Mutating a nanobody against pyridoxamine 5'-phosphate oxidase

The nanobody covered a mixed surface of strands, short helical stretches and loops on pyridoxamine 5'-phosphate oxidase from Actinomycetes, where aromatic and aliphatic side chains lay among charged and polar ones. All structures and outcomes here were computed, and none was confirmed by experiment.

Target sequence: MREREKFLAEPRIATLAVRREGDAGPFTVPIWYHYEPGGDPWIVTYQKSRKSRLIELAGRFTLMVERVEPTLRHVSVEGPAEREDATWEQLRGIATRYMGEEGGRRFVEENWSSPEGQVLYRLRPERWVGQDVGALPGMRVAR

Starting nanobody: QVQLQESGGGLVQAGGSLRLSCAASGNTDGIDRVGWYRQAPGKEREFVAAILIDDTTKYADSVKGRFTISRDNAKNTVYLQMNSLKPEDTAVYYCASNQGIYWGQGTQVTVSS

Predicted structure:
């Protein structure tokens, strides 16, 4: 298993990046994602979200994940987006990934009324970028 | 990058009403859901109400029919109208975006009998 895939396999808060129209910089927001090594990462979002509109227009997106301990590291993956209908199994699965079994169940009850309100975007990896710069003792970042 | 600020808490007698506000600032374009939660001393934080980007609303059973969540997108503000308040509604009320990625600092609601 490649180190970049192992890093992405842990549930991390990703940065979603998507091209905006015109000459503006990219749209960026935090997002949950699903990933298992050997597969393609995917995200879910509300059908009416700005995330969904921009992904549909751009046809592709980037996910970047990072950590600061034990070493300063990031992995970015980018590629075409494939739209799919979300299923309850997928919605429950990603909620469990980030919240655990009980927390995920509560999350689903509190946040989703039906799979049809959601859309799933599968990222087909074309480009991977990543670096591990090692430990940086004394680095000050807000937590 | 999102900051949330609650306001509108206070002391009210049972049967009274309050309206809480949750003002969002910063990069709000990625907010798909705003929720209200509350925590009484010695108890776990519990879900109260949420409003989704498509204006769908969800409520905890304990507040249905008494509380109403709404949104003013022009002001990036979500409101919680709390009617028929009971002493058991006493808590610190928090707003949170996208299931708790960002939280406000909380506003105290105290309902006296």
């Amino acid at each position: 298993m490649r180190e970049r895939e192992k890093f992405l396999a842990e549930p991390r808060i990703a940065t979603l990046a998507v091209r905006r129209e015109g000459d503006a910089g990219p749209f960026t927001v935090p997002i949950w994602y699903h990933y298992e090594p050997g597969g393609d990462p995917w995200i879910v979002t509300y059908q009416k979200s700005r995330k969904s509109r921009l992904i549909e227009l751009a046809g592709r997106f980037t996910l970047m994940v990072e950590r600061v301990e034990p070493t300063l590291r990031h992995v970015s993956v980018e590629g075409p987006a494939e739209r799919e209908d979300a299923t309850w199994e997928q919605l429950r699965g990603i909620a469990t990934r980030y919240m655990g079994e009980e927390g995920g169940r509560r999350f689903v009850e509190e946040n989703w009324s039906s799979p049809e309100g959601q859309v799933l975007y599968r990222l087909r990896p074309e480009r991977w970028v990543g670096q591990d710069v090692g430990a940086l003792p004394g680095m000050r970042v807000a937590r | 990058q999102v900051q949330l600020q609650e306001s509108g808490g206070g002391l009210v007698q049972a049967g009274g009403s309050l309206r809480l506000s949750c003002a969002a600032s910063g990069n709000t374009d990625g907010i798909d859901r705003v929720g209200w939660y509350r925590q009484a001393p010695g108890k776990e934080r519990e879900f109260v109400a949420a409003i989704l980007i498509d204006d769908t609303t969800k409520y905890a059973d304990s507040v249905k029919g008494r509380f109403t969540i709404s949104r003013d997108n022009a002001k990036n503000t979500v409101y919680l109208q709390m009617n028929s308040l009971k002493p058991e509604d006493t808590a610190v009320y928090y707003c949170a975006s996208n299931q708790g990625i960002y939280w406000g600092q909380g506003t105290q609601v105290t309902v006296s009998s």

Residues are numbered sequentially along each chain, not by an antibody scheme. The starting nanobody had no reliably predicted placement on the target and served as the initial running best.

In trial 1, N27H and R33D together likely disfavored complex formation. Both lay in CDR1, where they introduced an imidazole ring and reversed a charge. Neither design settled into a dependable pose, so no contact could explain the decline.

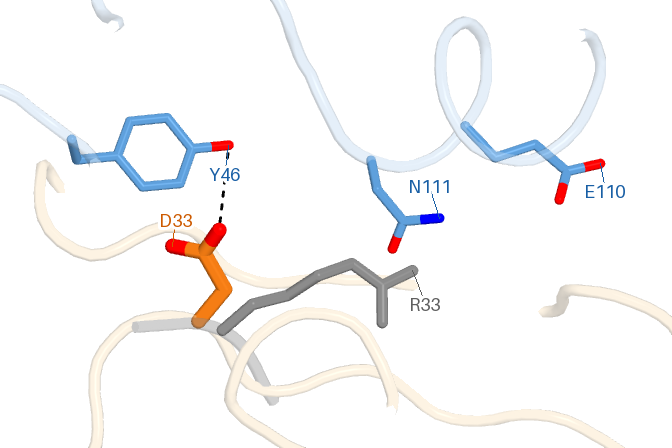
R33D near target Tyr46, Glu110 and Asn111, with the old side chain gray, the new one orange and target residues blue, as in all close-ups. Only one of the repeated predictions is pictured each time, with dashes for its possible hydrogen bonds; the text counts only contacts that most of the models share.

Modelling R33Y alone in trial 2 suggested essentially unchanged binding. The new CDR1 tyrosine rested against target Asn111, but trading a positive charge for this aromatic contact brought no evident gain, and the starting design was kept.

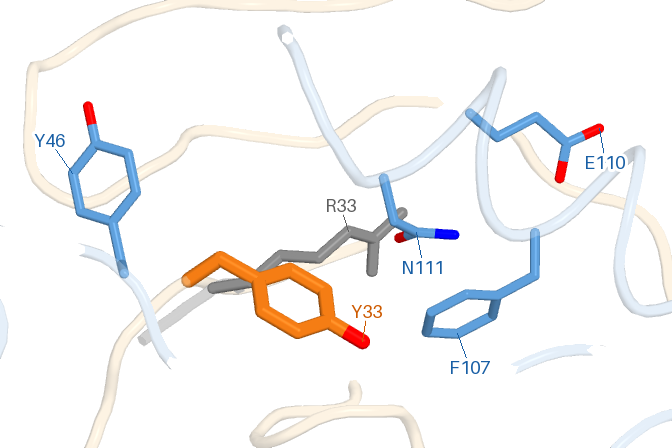
R33Y with target Tyr46, Phe107, Glu110 and Asn111.

Trial 3 changed the binder by D32L and I53H, and the predicted result was impaired binding. CDR1 lost an acid, while a hydrophobic CDR2 residue became more polar. The placement remained uncertain, leaving the cause unknown.

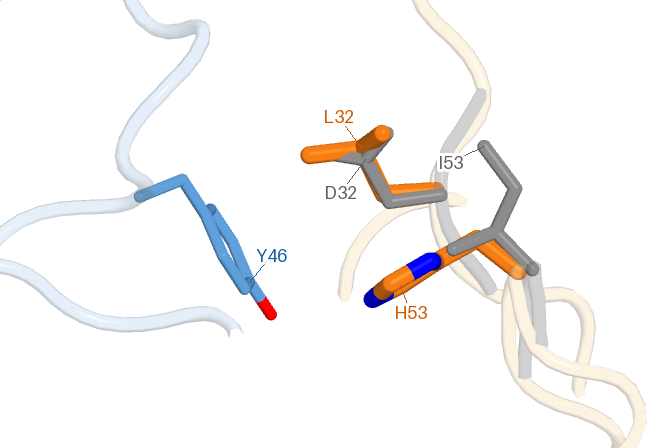
D32L and I53H near target Tyr46, with the old binder laid onto the new pose.

Relative to the running best, D29F and Y102D in trial 4 made a poorer predicted binder. An aromatic ring replaced an acid in CDR1, and the reverse happened in CDR3. Again there was no trustworthy complex to interpret.

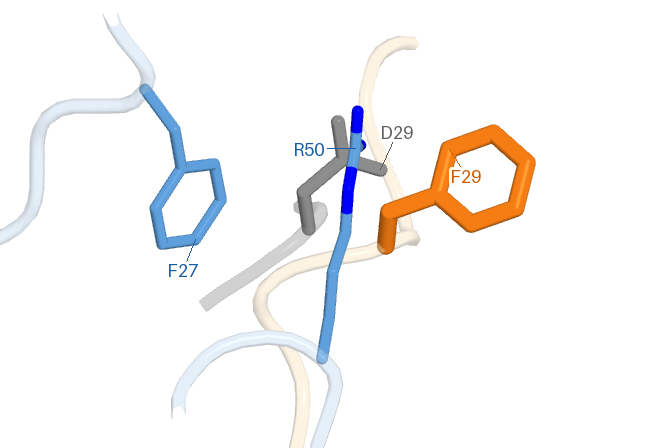
D29F with target Phe27 and Arg50.

In trial 5, D32N likely disfavored complex formation. Asparagine kept nearly the shape of the CDR1 aspartate while removing its charge. That hinted that the charge was useful, although neither model was certain enough to identify a partner.

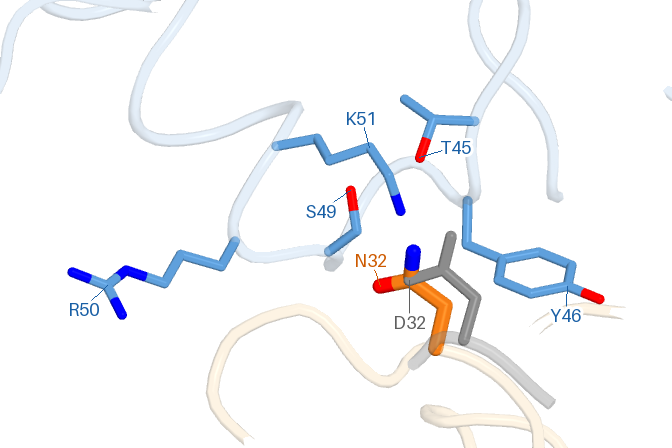
D32N with target Thr45, Tyr46, Ser49, Arg50 and Lys51.

Modelling L52A and Y102N in trial 6 suggested much better binding, and both were carried forward. The nanobody now took a defined pose, with its Ala52 in CDR2 against target Tyr46, while its Asn102 in CDR3 made no persistent contact. The smaller residue at 52 may have let the loop approach the tyrosine ring, but the two mutations were never tested separately.

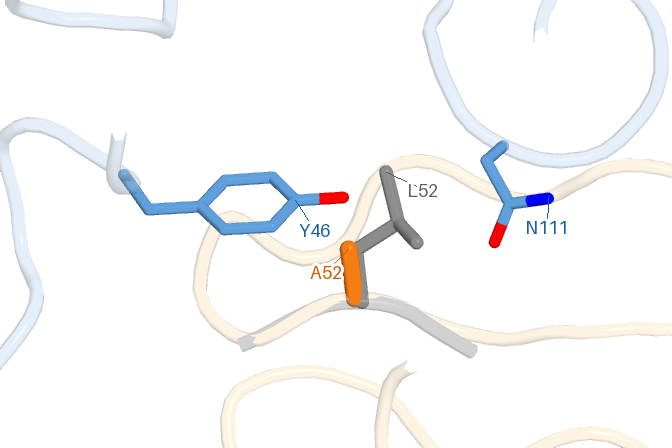
L52A with target Tyr46 and Asn111.

Trial 7 changed the binder by T28V in CDR1 and T57I in CDR2, with a predicted enhancement of binding. Both joined the running best. Each replaced threonine with a nonpolar side chain that was also beta-branched. Neither position engaged the target consistently before or after, so the contacts did not explain the gain.

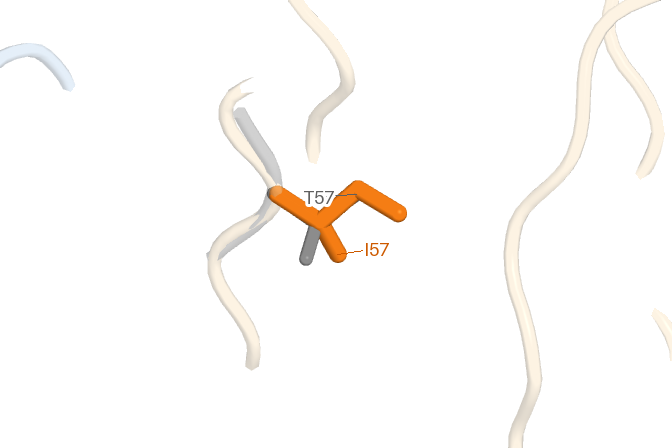
T57I, with no target residue close enough to be drawn.

Relative to the running best, N27K and D29L in trial 8 made a far poorer predicted binder. In CDR1, Asn27 had hydrogen-bonded to the backbone of target Thr28, and Asp29 had lain against target Arg50. The variant lost its defined pose. Adding a positive charge and removing a negative one near an arginine may have been unfavorable, as may losing the hydrogen bond.

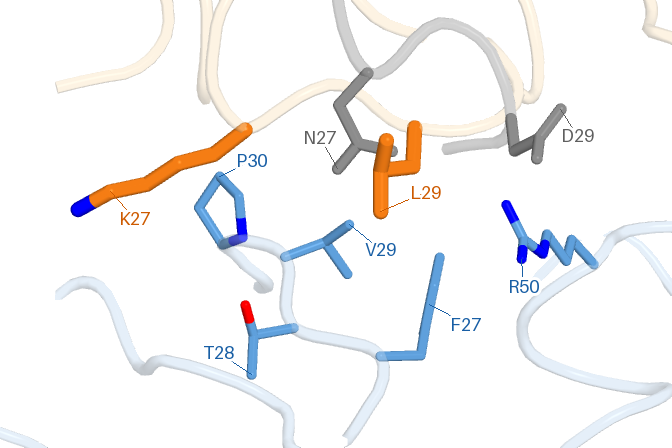
N27K and D29L with target Phe27, Thr28, Val29, Pro30 and Arg50.

In trial 9, I53L likely disfavored complex formation. The CDR2 isoleucine had fitted against target Tyr46 and Lys48, whereas leucine met Lys48 and Ser49 and left the tyrosine. Because the two residues are isomers, the loss pointed to shape: branching close to the backbone apparently suited the ring better.

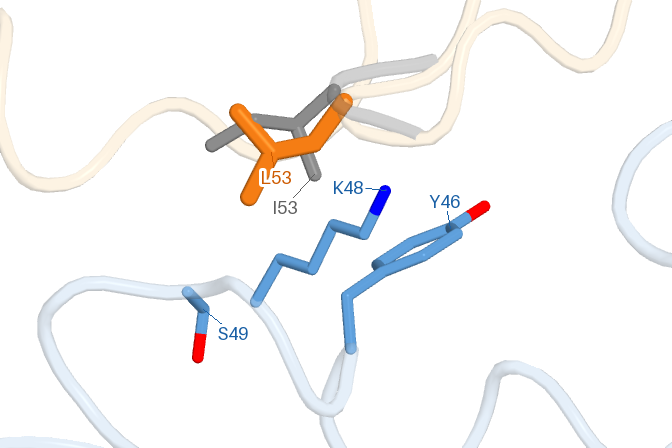
I53L with target Tyr46, Lys48 and Ser49.

Modelling G30K and D54L in trial 10 suggested much poorer binding. The backbone of Gly30 in CDR1 had hydrogen-bonded to target Lys51, and Asp54 in CDR2 had leaned on target Tyr46. The variant could no longer be placed reliably. A lysine at 30 might have strained the loop or repelled target Lys51, though the loss of the CDR2 acid could equally have mattered.

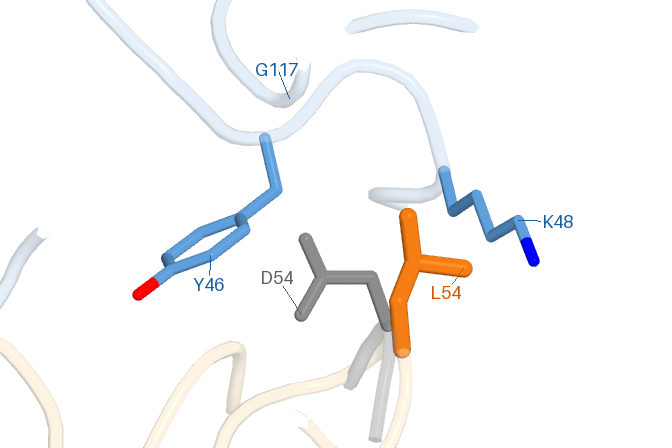
D54L with target Tyr46, Lys48 and Gly117, the variant laid onto the earlier design's pose.

Trial 11 changed the binder's CDR1 by D29V and D32Q, and predicted binding was severely impaired. Asp29 had touched target Arg50, while Asp32 had hydrogen-bonded to target Thr45, contacted Tyr46 and formed a salt bridge with Lys51. No dependable pose survived. Removing two acids facing a basic patch was a plausible cause, in keeping with the decline seen for D32N alone.

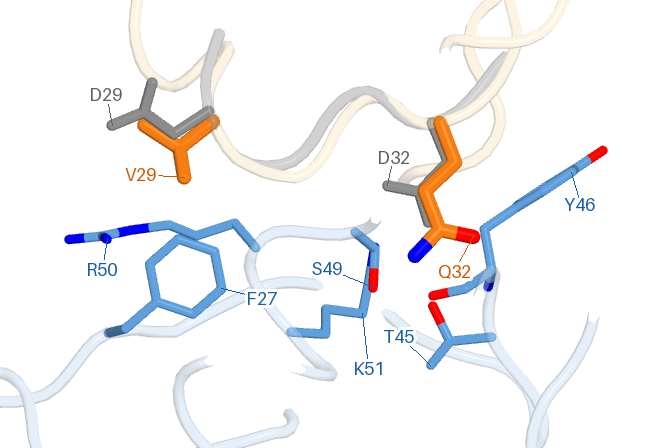
D29V and D32Q with target Phe27, Thr45, Tyr46, Ser49, Arg50 and Lys51, the variant laid onto the earlier design's pose.

Relative to the running best, N27T and R33T in trial 12 made a poorer predicted binder. In CDR1, Thr27 gave up the hydrogen bond to the backbone of target Thr28. Arg33 had lain along target Asn111, hydrogen-bonding to it and to the Glu110 backbone, whereas Thr33 touched only target Tyr46. Binder Gln99 also lost its contact with target Trp32. The threonines were probably too short to keep the old bonds.

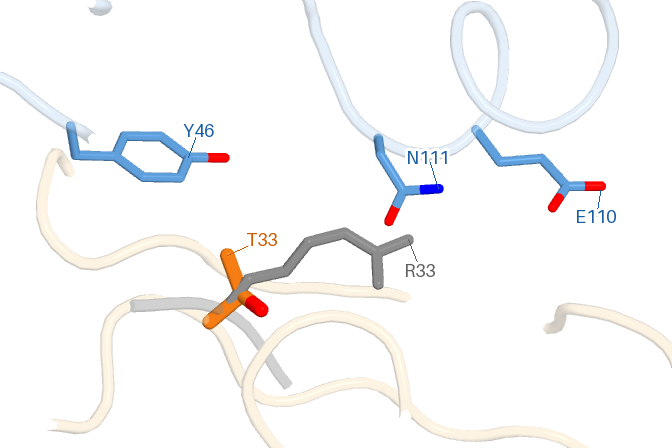
R33T with target Tyr46, Glu110 and Asn111.

In trial 13, D29E and I53A likely disfavored complex formation strongly. Glu29 in CDR1 stayed against target Arg50 and added a salt bridge to it. Ala53 in CDR2, however, no longer reached target Tyr46 or Lys48, and binder Lys58 lost its hydrogen bond to the backbone of target Trp112. The new ion pair apparently could not offset a loosened CDR2, although its own effect was not isolated.

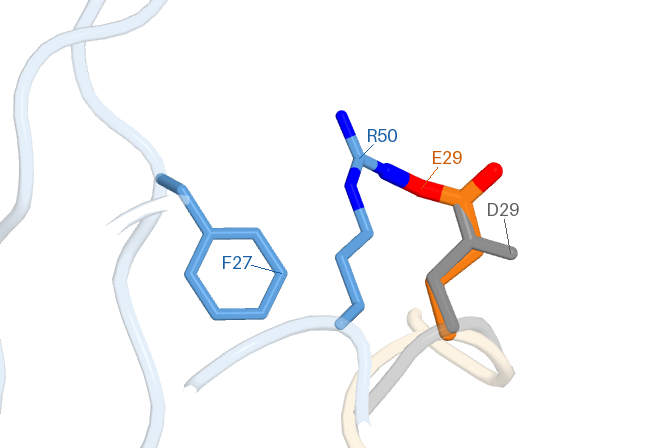
D29E with target Phe27 and Arg50.

Modelling D54S and K58S, both in CDR2, suggested much poorer binding in trial 14. Asp54 had contacted target Tyr46, and Lys58 had lain against target Glu110 while hydrogen-bonding to the backbones of Glu109 and Trp112. The pose shifted, bringing Ser54 to target Gln47 and Gly117 and letting Ser58 hydrogen-bond to target Ser113. Binder Arg33, Ile57 and Gln99 found new partners, but binder Asp32, Ile53 and Gln99 lost their contacts with target Thr45, Tyr46 and Trp32, respectively. The new arrangement seemed a poor substitute for the old.

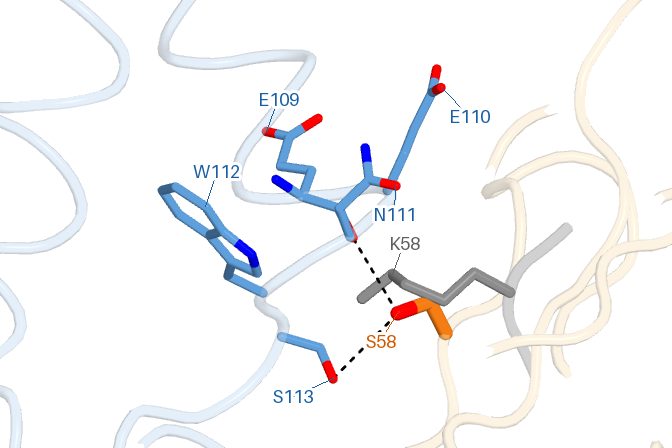
K58S with target Glu109, Glu110, Asn111, Trp112 and Ser113.

Trial 15 changed the binder by G100L, and predicted binding was greatly enhanced, making this the running best. The CDR3 glycine had made no lasting contact, whereas leucine nestled against target Met99 and Phe107. Binder Gln99 left Phe107 and gained two hydrogen bonds with target Trp32, and binder Ile101 reached target Ile13. The leucine probably covered an unused hydrophobic patch and helped seat the rest of the loop.

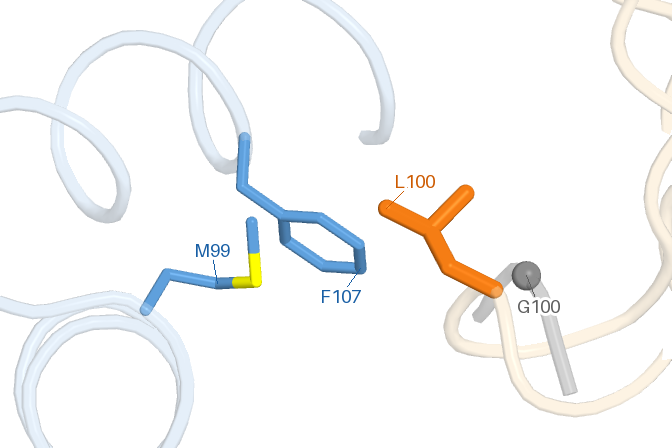
G100L with target Met99 and Phe107.

Relative to the running best, G30P and R33L in trial 16 made a far poorer predicted binder. The CDR1 links from Gly30 to target Lys51 and from Arg33 to target Glu110 and Asn111 gave way to an uncertain placement. Proline restricts the backbone and lacks an amide hydrogen, and leucine's side chain cannot hydrogen-bond, so either could have been responsible.

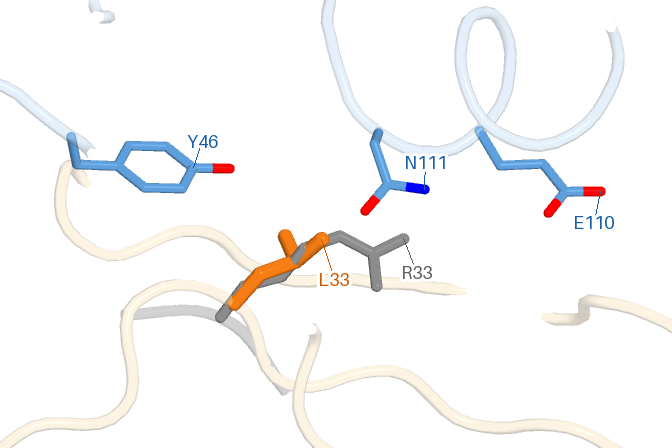
R33L with target Tyr46, Glu110 and Asn111, the variant laid onto the earlier design's pose.

In trial 17, Q99A likely disfavored complex formation. The CDR3 alanine still touched target Trp32 and kept the hydrogen bond made through its own backbone. The glutamine's bond to the Trp32 backbone was gone, suggesting that the side-chain amide had contributed.

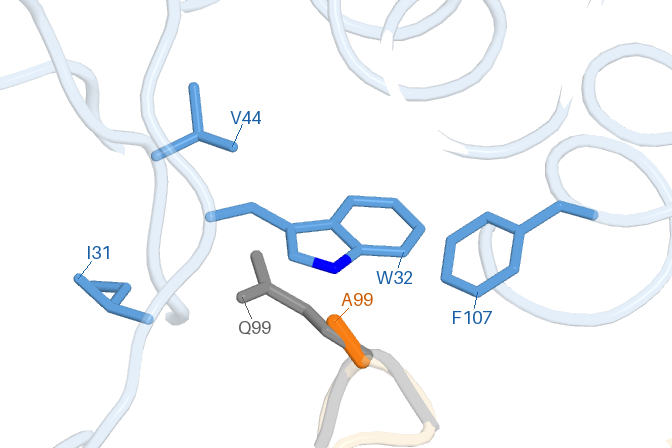
Q99A with target Ile31, Trp32, Val44 and Phe107.

Modelling D29N in trial 18 suggested about the same binding, and the mutation was not adopted. Asparagine lay against target Arg50 just as the CDR1 aspartate had. The charge at 29 therefore seemed dispensable, so its removal alone was unlikely to explain the losses in trials 8 and 11.

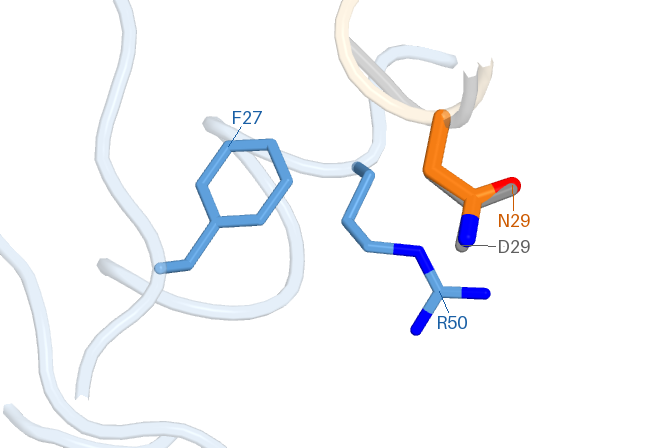
D29N with target Phe27 and Arg50.

The best design overall came from trial 15 and carried T28V, L52A, T57I, G100L and Y102N. It was predicted to bind far better than the start, with a confidently modelled interface.

Final nanobody: QVQLQESGGGLVQAGGSLRLSCAASGNVDGIDRVGWYRQAPGKEREFVAAIAIDDTIKYADSVKGRFTISRDNAKNTVYLQMNSLKPEDTAVYYCASNQLINWGQGTQVTVSS

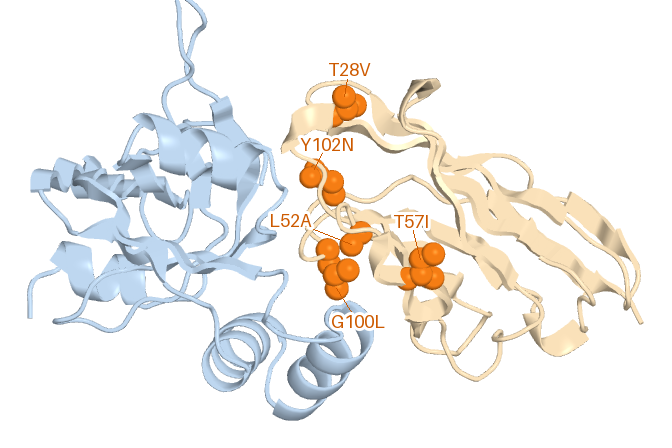
The whole final complex, with the target pale blue, the binder pale orange and side chains that differ from the start as orange spheres.

The predictions favored a CDR3 that covered the target's hydrophobic surface: leucine at binder position 100 against Met99 and Phe107, with isoleucine at 101 against Ile13, Pro30, Ile31 and Trp32. Beside them, glutamine at binder position 99 served better than alanine, apparently by bonding to the Trp32 backbone. Around target Tyr46, the preferred CDR2 had a small alanine at 52, though that was introduced only alongside Y102N, a beta-branched isoleucine at 53 and aspartate at 54.

The polar contacts favored aspartate at binder position 32 for target Thr45 and Lys51, glycine at 30 and asparagine at 27, while position 29 accepted aspartate or asparagine beside target Arg50. Target Glu109 to Trp112 were met by the long, basic side chains of binder Arg33 and Lys58, with framework Phe47 against target Glu110. Support for keeping binder residues 27, 30, 33, 54 and 58 came mainly from paired mutations, and tyrosine was tolerated at 33 in the starting design. The predictions argued against neutralizing binder Asp32, reshaping Ile53, shortening Gln99, or giving up several established contacts for a new salt bridge or a shifted pose.